# Fitting a nanobody to a helical site on a Gemella GIY-YIG protein

The site on this target, a GIY-YIG domain-containing protein from Gemella, is largely helical and mixes greasy side chains with amides and charges of both signs. A binder has to cover the nonpolar surface without leaving buried polar groups short of partners.

Target sequence: MTKSFMYVVKCSDDTLYAGYTTNILRRLEVHNEKKGAKYTKSRVPVILKYYEEFLTKSEAIKREYAFKQLKKENKLAYIQENLTQEKKNYIKEINAKLKEKNNAVFSTNTNRKP

Starting nanobody: QVQLQESGGGLVQAGDSLRLSCTTSGSIDGIQVYGWFRQAPGEEREFGASIWPGDLTSYADSVKGRFTISRDNAKNTVYLQMNSLKAEDTAVYYCAAAYRVRGARGRRYDYWGQGTQVTVSS

A model of the two together, with the target as the first chain:
């Protein structure tokens, strides 16, 4: 059964981007190859910040739309209220896999601050 | 300052329905989020439901499908409709509000009501 996700990434300029996918890791890889959305192409690398799983595409897209309507401070607060330990663990795993791929690409440099 | 007052609690039987109300007053125009929380004896306060701008709602897994949060801005009131009540729903129910939303850290809810007791007998 194909899972449906509303997901949220943090872009390189600290802005948020929300979207829909059936495969979170692959979708974020596409973003980081600058082949994702217009918004994210100039704001790579992205990292996973949040997600919600749904049984249907329709549910996920409806949730994505509602989330997009929130102001940024409300988006961050909503995420914090809904981040379970299970979601935190999954996000950590996804971001570790993205970091491994980014390290292979950015072997000598990083734009991360301490 | 924001004041929240819950009402509508009481003793009911398992399977019954009950609607809680939270009347808000004071400087409420800036409130961004309302929530319902509950605390059973000897346990930590737990999240039940929240309502966000644009009527985006969120529910704890334990109440999803049975509880519905809603609001009536004309009456400055937030509701929690509780259906198919179970003994484990017995708790003091608190209304909460966030006047200012903080980022990933800090306090999520700034104001809290006094609570209303819900007791579900089997």
């Amino acid at each position: 059964m194909t899972k449906s996700f509303m997901y949220v990434v943090k872009c390189s300029d600290d802005t948020l981007y929300a979207g829909y996918t059936t495969n979170i890791l692959r979708r974020l890889e596409v973003h980081n190859e600058k082949k994702g959305a217009k918004y994210t192409k100039s704001r790579v690398p992205v990292i996973l910040k949040y997600y919600e799983e749904f049984l249907t595409k329709s549910e996920a897209i409806k949730r994505e739309y509602a989330f997009k309507q929130l102001k940024k401070e409300n988006k961050l607060a909503y995420i914090q209220e809904n981040l379970t330990q299970e979601k935190k663990n999954y996000i950590k795993e996804i971001n570790a896999k993205l970091k491994e791929k980014n390290n292979a690409v950015f072997s000598t440099n990083t734009n991360r601050k301490p | 300052q924001v004041q929240l007052q819950e009402s509508g609690g009481g003793l009911v039987q398992a399977g019954d329905s009950l609607r809680l109300s939270c009347t808000t007053s004071g400087s409420i125009d800036g409130i961004q989020v309302y929530g319902w929380f509950r605390q059973a004896p000897g346990e930590e306060r737990e999240f039940g439901a929240s309502i966000w701008p644009g009527d985006l709602t969120s529910y704890a897994d334990s109440v999803k499908g049975r509880f519905t949060i809603s609001r009536d801005n004309a009456k400055n009131t937030v509701y929690l409709q509780m259906n198919s009540l179970k003994a484990e729903d017995t708790a003091v129910y608190y209304c909460a509000a966030a006047y200012r939303v903080r980022g990933a850290r800090g306090r999520r809810y700034d104001y809290w009501g006094q609570g209303t007791q819900v007791t579900v007998s089997s």

All structures and outcomes here are computed, and none has been tested experimentally. Numbering runs sequentially along each chain and follows no antibody scheme.

At the start, the binder's CDR2 lies across the target's L70 and Y78. The binder's S50, W52 and Y109 hydrogen-bond to target E81, and its Q32 to target N74. Each variant is compared with the baseline, the best design so far. Mutations are always in the binder.

## 1. L56E and R108Q

Against the baseline, L56E with R108Q likely loses on binding. In CDR2, L56 rests against the target's R63, A66, L70 and Y78, while R108 in CDR3 has no stable partner. The variant cannot be placed reliably. Putting a carboxylate on that mostly nonpolar patch is the likelier cause.

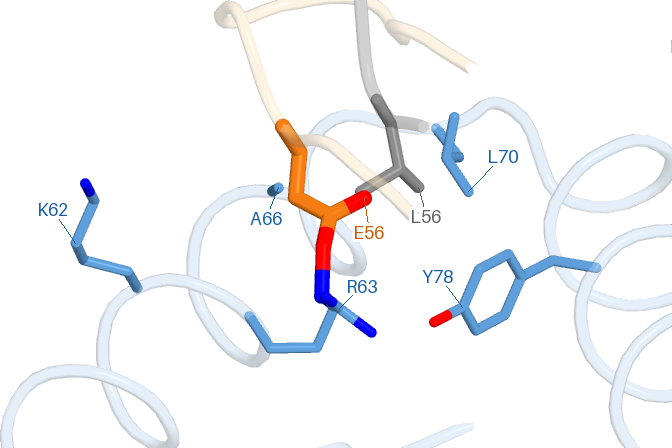
L56E, with the old side chain in gray, the new one in orange, and target residues including R63, A66, L70 and Y78 in blue. In every panel, a dashed line is a polar contact in that particular model; only those that persist from model to model count as bonds in the text.

## 2. S58Q and R105H

The predicted effect of S58Q with R105H on binding is unfavorable. S58 in CDR2 hydrogen-bonds to target N82, and R105 in CDR3 only grazes target Q80. No dependable binding mode emerges, perhaps because glutamine needs more room than serine.

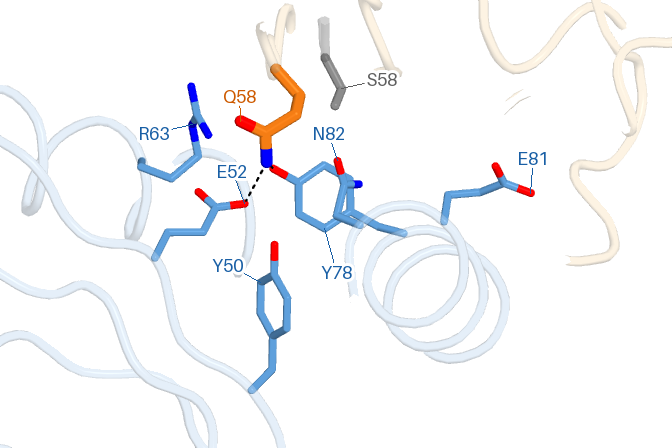
S58Q near the target's Y78, E81 and N82.

## 3. W52M and Y109H

Consider W52M with Y109H, which tends to worsen predicted binding. W52 in CDR2 covers the target's N74, A77, Y78 and E81, and both it and CDR3's Y109 hydrogen-bond to E81. The variant's position is uncertain. Methionine offers neither a ring nor a donor, and histidine has less reach than tyrosine, so either could be responsible.

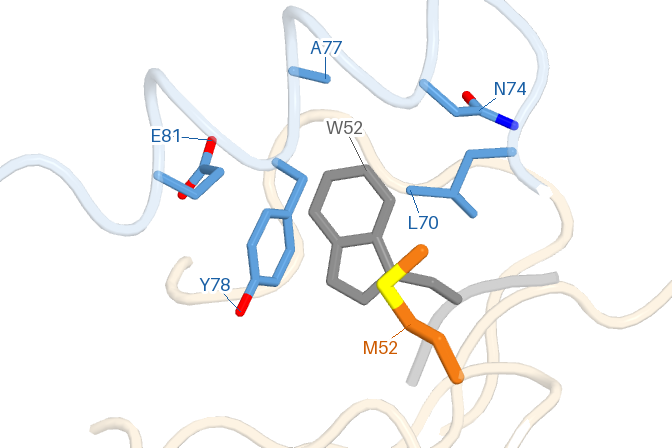
W52M beside the target's N74, A77, Y78 and E81.

## 4. L56M and R100V

L56M with R100V likely wins on binding and becomes the baseline. Flexible M56 keeps leucine's partners and also reaches target F67. In CDR3, R100 has no lasting contact, whereas V100 leans on target E73. Either addition could explain the gain.

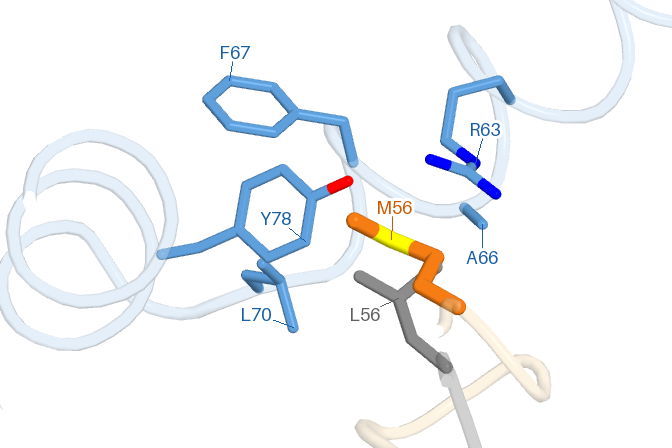
L56M among the target's R63, A66, F67, L70 and Y78.

## 5. W52F and V100S

For W52F with V100S, the computed call on binding is strongly unfavorable, and no reliable complex forms in the model. Phenylalanine stays aromatic but cannot supply W52's hydrogen bond to target E81. Serine gives up the nonpolar bulk that V100 sets against target E73. Both losses may count.

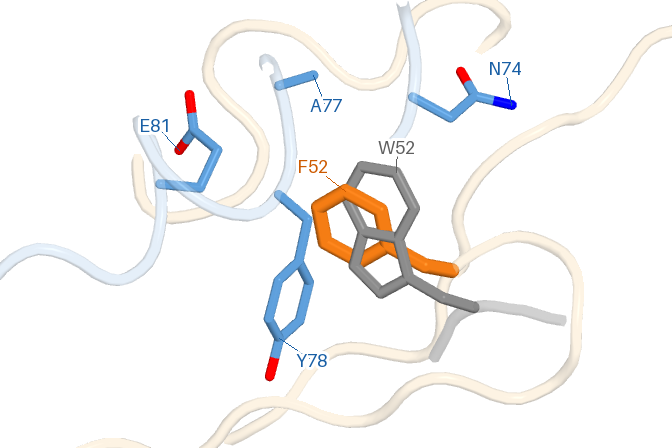
W52F near the target's N74, A77, Y78 and E81.

## 6. Y59F and R107K

Consider Y59F with R107K, which tends to leave predicted binding alone. Position 59 in CDR2 does not engage the target with either ring. In CDR3, lysine drops R107's hydrogen bond to the backbone of target E81, which suggests that this bond is dispensable. The baseline stands.

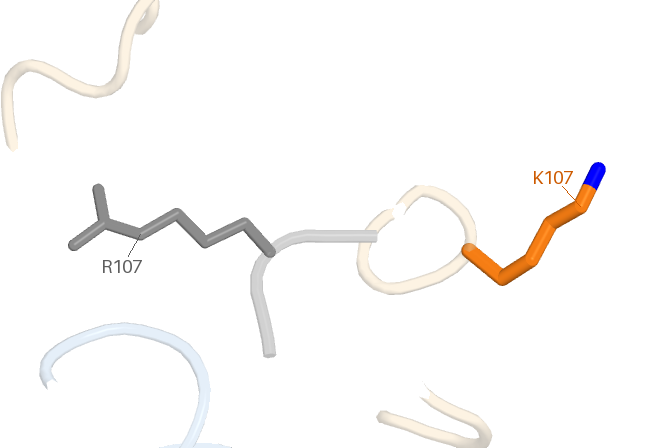
R107K, with the old binder laid onto the new pose and no target residue near enough to draw.

## 7. S50D and V100I

S50D with V100I likely loses heavily on binding. S50 in CDR2 hydrogen-bonds to target E81, and V100 touches target E73. The variant has no trustworthy pose. Isoleucine is a mild change, so repulsion between aspartate and E81 is the more plausible culprit.

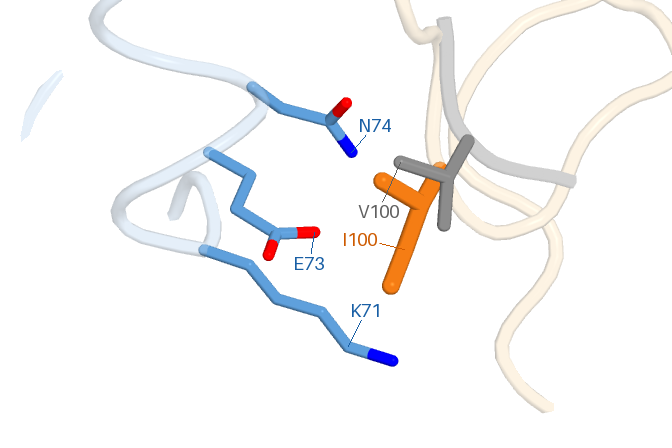
V100I beside the target's K71, E73 and N74.

## 8. W52Y

The predicted effect of W52Y on binding is strongly favorable, and it joins the baseline. Like tryptophan, tyrosine contacts the target's N74 and Y78 and hydrogen-bonds to E81. It leaves A77 but lies against L70 and E81 and adds a hydrogen bond to the Y78 backbone.

Elsewhere, the binder's Y109 loses its bond to E81, while Q32 in CDR1 gains contact with target L70 and hydrogen bonds to the backbone of Q69 and K71. This lone mutation earns the credit, probably because a smaller ring tipped with a hydroxyl lets neighboring loops settle more snugly.

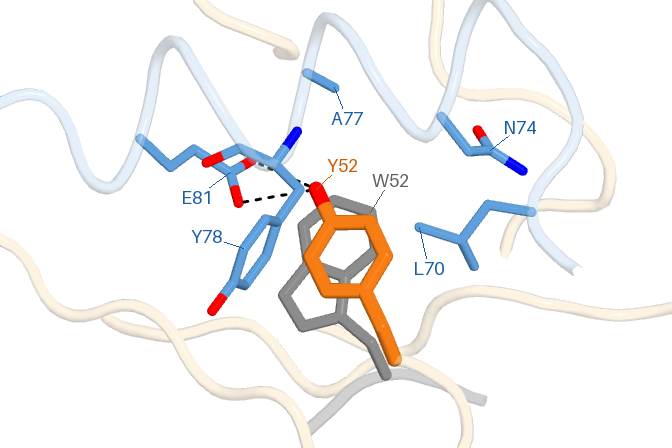
W52Y among the target's L70, N74, A77, Y78 and E81.

## 9. P53V and S58H

Consider P53V with S58H, which tends to weaken predicted binding. Valine keeps CDR2 position 53 against target L70. Histidine, like S58 in this baseline, engages the target's E81 and N82, though its bond to E81 goes to the backbone. The binder also loses the hydrogen bonds from S50 to E81 and from Y52 to the Y78 backbone, plus V101's contact with A77. The larger histidine may be displacing its neighbors.

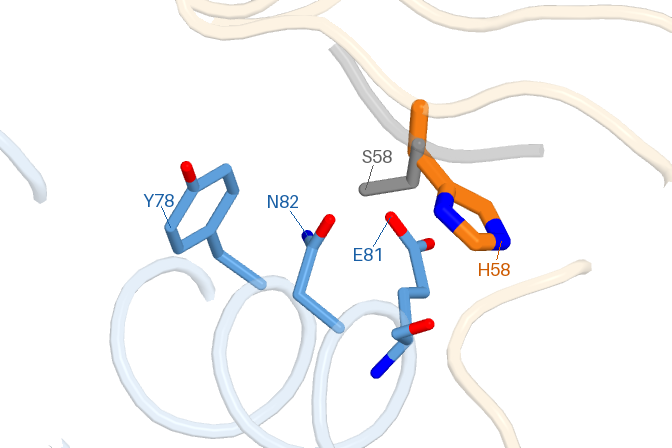
S58H beside the target's Y78, E81 and N82.

## 10. S58R and G106V

S58R with G106V likely loses by a wide margin on binding, and its placement is unresolved. Arginine might seem suited to target E81, but it is far bulkier than the serine that bonds to E81 and N82. G106 has no regular target partner, though valine could restrict the shape of CDR3.

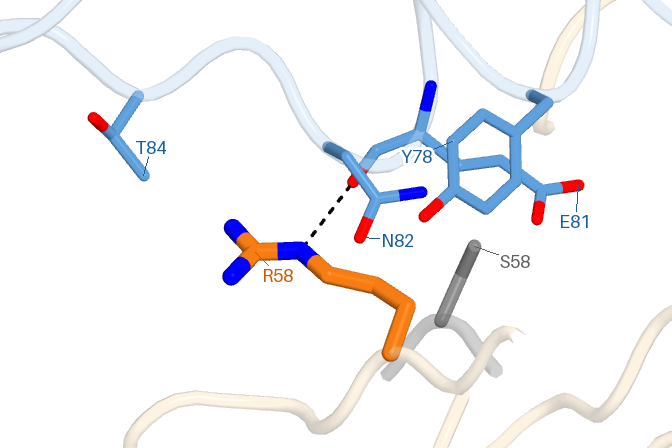
S58R near the target's Y78, E81, N82 and T84.

## 11. V100I and R105S

For V100I with R105S, the computed call on binding is neutral, so neither is kept. Isoleucine meets the target's K71 and E73 just as valine now does, and serine skims Q80 as arginine does. This tolerance strengthens the case against S50D in variant 7.

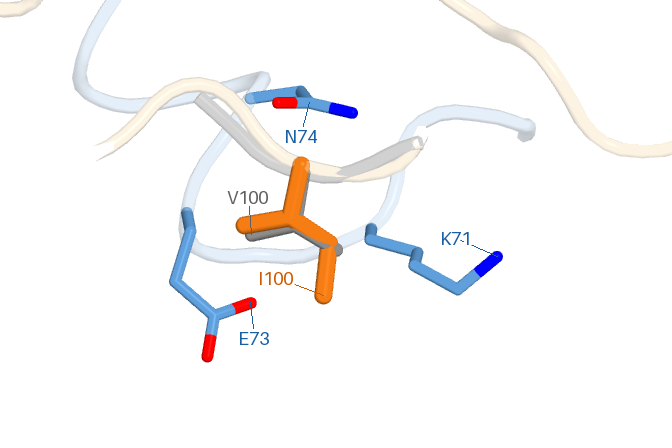
V100I next to the target's K71, E73 and N74.

## 12. P53L and S58G

Consider P53L with S58G, which tends to improve predicted binding and becomes the baseline. Leucine keeps proline's contact with target L70 and extends to Q69. Glycine gives up serine's hydrogen bonds and only brushes E81 and N82, but the backbone of binder T57 now bonds to N82. The binder's V101 shifts from target A77 to N74. More coverage at 53, less bulk at 58, or both may help.

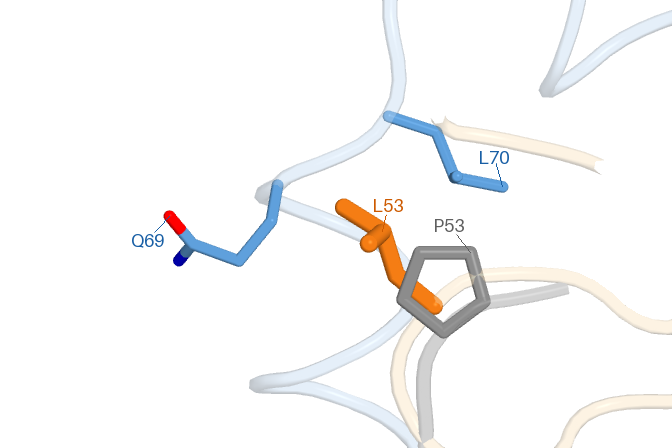
P53L against the target's Q69 and L70.

## 13. M56Y and G106W

M56Y with G106W likely loses badly on binding. Tyrosine retains the target's R63, A66 and Y78 but misses F67 and L70, suggesting that a rigid ring fits this patch poorly. W106 finds no partner where glycine skims target A77. The binder's L53 also leaves L70, and R107 loses the salt bridge it makes with E81 in the baseline.

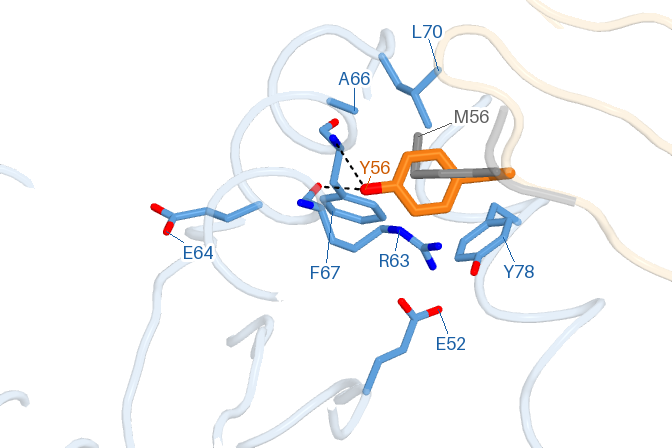
M56Y near the target's R63, A66, F67, L70 and Y78.

## 14. L53R and M56G

The predicted effect of L53R with M56G on binding is strongly unfavorable, with no convincing pose. Both original side chains cover target L70, and M56 also spans R63, A66, F67 and Y78. Replacing one with a charge and deleting the other probably dismantles this hydrophobic contact.

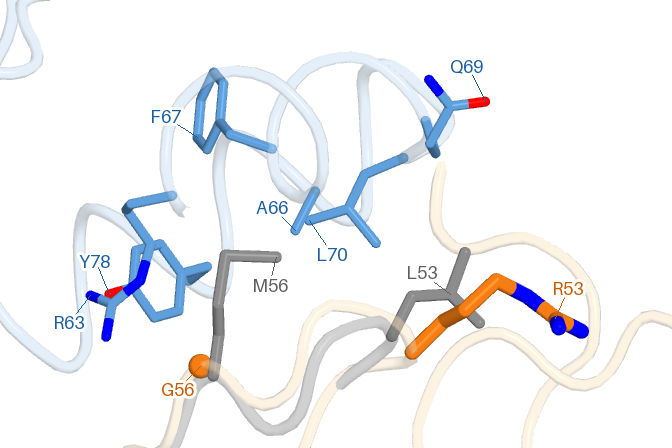
L53R and M56G, laid onto the earlier design's pose, near the target's A66, F67, Q69, L70 and Y78.

## 15. S50K and R105T

Consider S50K with R105T, which tends to worsen predicted binding sharply. Lysine turns serine's hydrogen bond to target E81 into a salt bridge, and T105 loses arginine's faint touch on Q80. Binder Q32 gains contact with K71, but framework F47 and Y52 no longer press against E81, and T57 loses its bond to N82. A salt bridge apparently cannot pay for disturbing its surroundings.

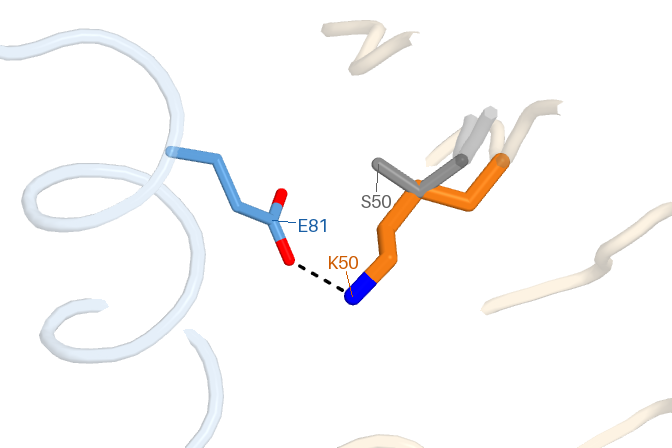
S50K beside the target's E81.

## 16. M56L and R107K

M56L with R107K likely ties on binding, leaving the baseline unchanged. Leucine holds methionine's partners except target L70, and lysine preserves the salt bridge to E81. The binder's L53 slips off Q69 and L70, while Q32 and R105 gain contact with K71 and Q80, respectively. These shifts may cancel out.

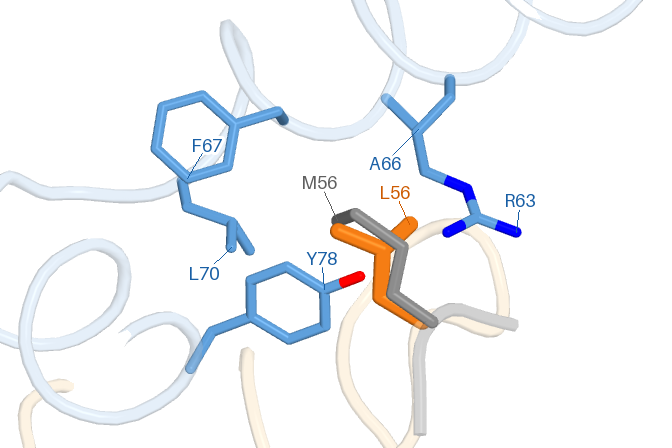
M56L among the target's R63, A66, F67, L70 and Y78.

## 17. Q32Y and R105Q

For Q32Y with R105Q, the computed call on binding is strongly unfavorable, and the complex is poorly defined. Q32 touches target L70 and hydrogen-bonds to N74 and the backbone of Q69 and K71. Tyrosine is unlikely to reproduce this amide network, a more plausible cause than losing R105's marginal contact with Q80.

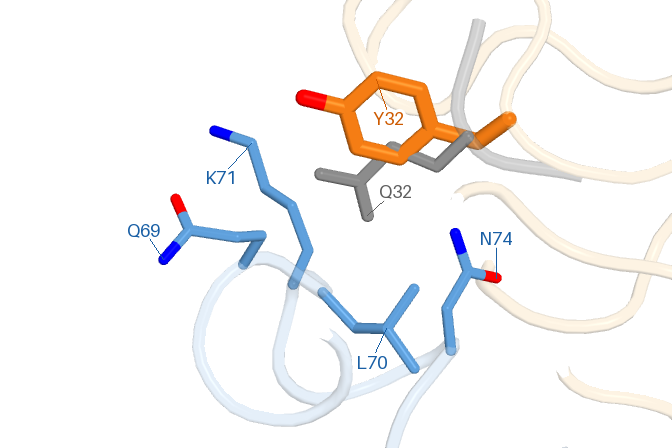
Q32Y near the target's Q69, L70, K71 and N74.

## What this target wants from a binder

The best design is variant 12, carrying W52Y, P53L, L56M, S58G and R100V. It has a confidently modelled interface and is predicted to bind far better than the start.

Final nanobody: QVQLQESGGGLVQAGDSLRLSCTTSGSIDGIQVYGWFRQAPGEEREFGASIYLGDMTGYADSVKGRFTISRDNAKNTVYLQMNSLKAEDTAVYYCAAAYVVRGARGRRYDYWGQGTQVTVSS

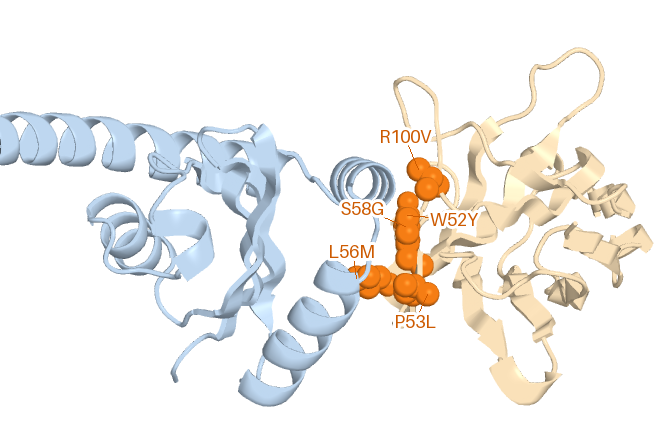
The final complex, with the target in pale blue, the binder in pale orange and the side chains that differ from the start as orange spheres.

The predictions favor tyrosine at binder position 52 most clearly, where it covers target L70 and hydrogen-bonds to E81 and the Y78 backbone. They also favor aliphatic side chains across the patch around the target's F67, L70 and Y78: leucine at 53, and methionine or leucine at 56. Valine or isoleucine suits position 100, against the target's K71 and E73.

For the polar contacts, the predictions favor glutamine at 32 by the target's Q69–K71 stretch, serine at 50 by E81, and little or no side chain at 58. Arginine or lysine at 107 can pair with E81, while the binder backbone bonds to N82 through T57 and to N74 through Y99 and V101.

The changes to avoid, all inferred from paired mutations, are a charge of either sign at 50, bulk at 58, a charge at 53 or 56, tyrosine or glycine at 56, tyrosine at 32, and a side chain at 52 that cannot donate a hydrogen bond.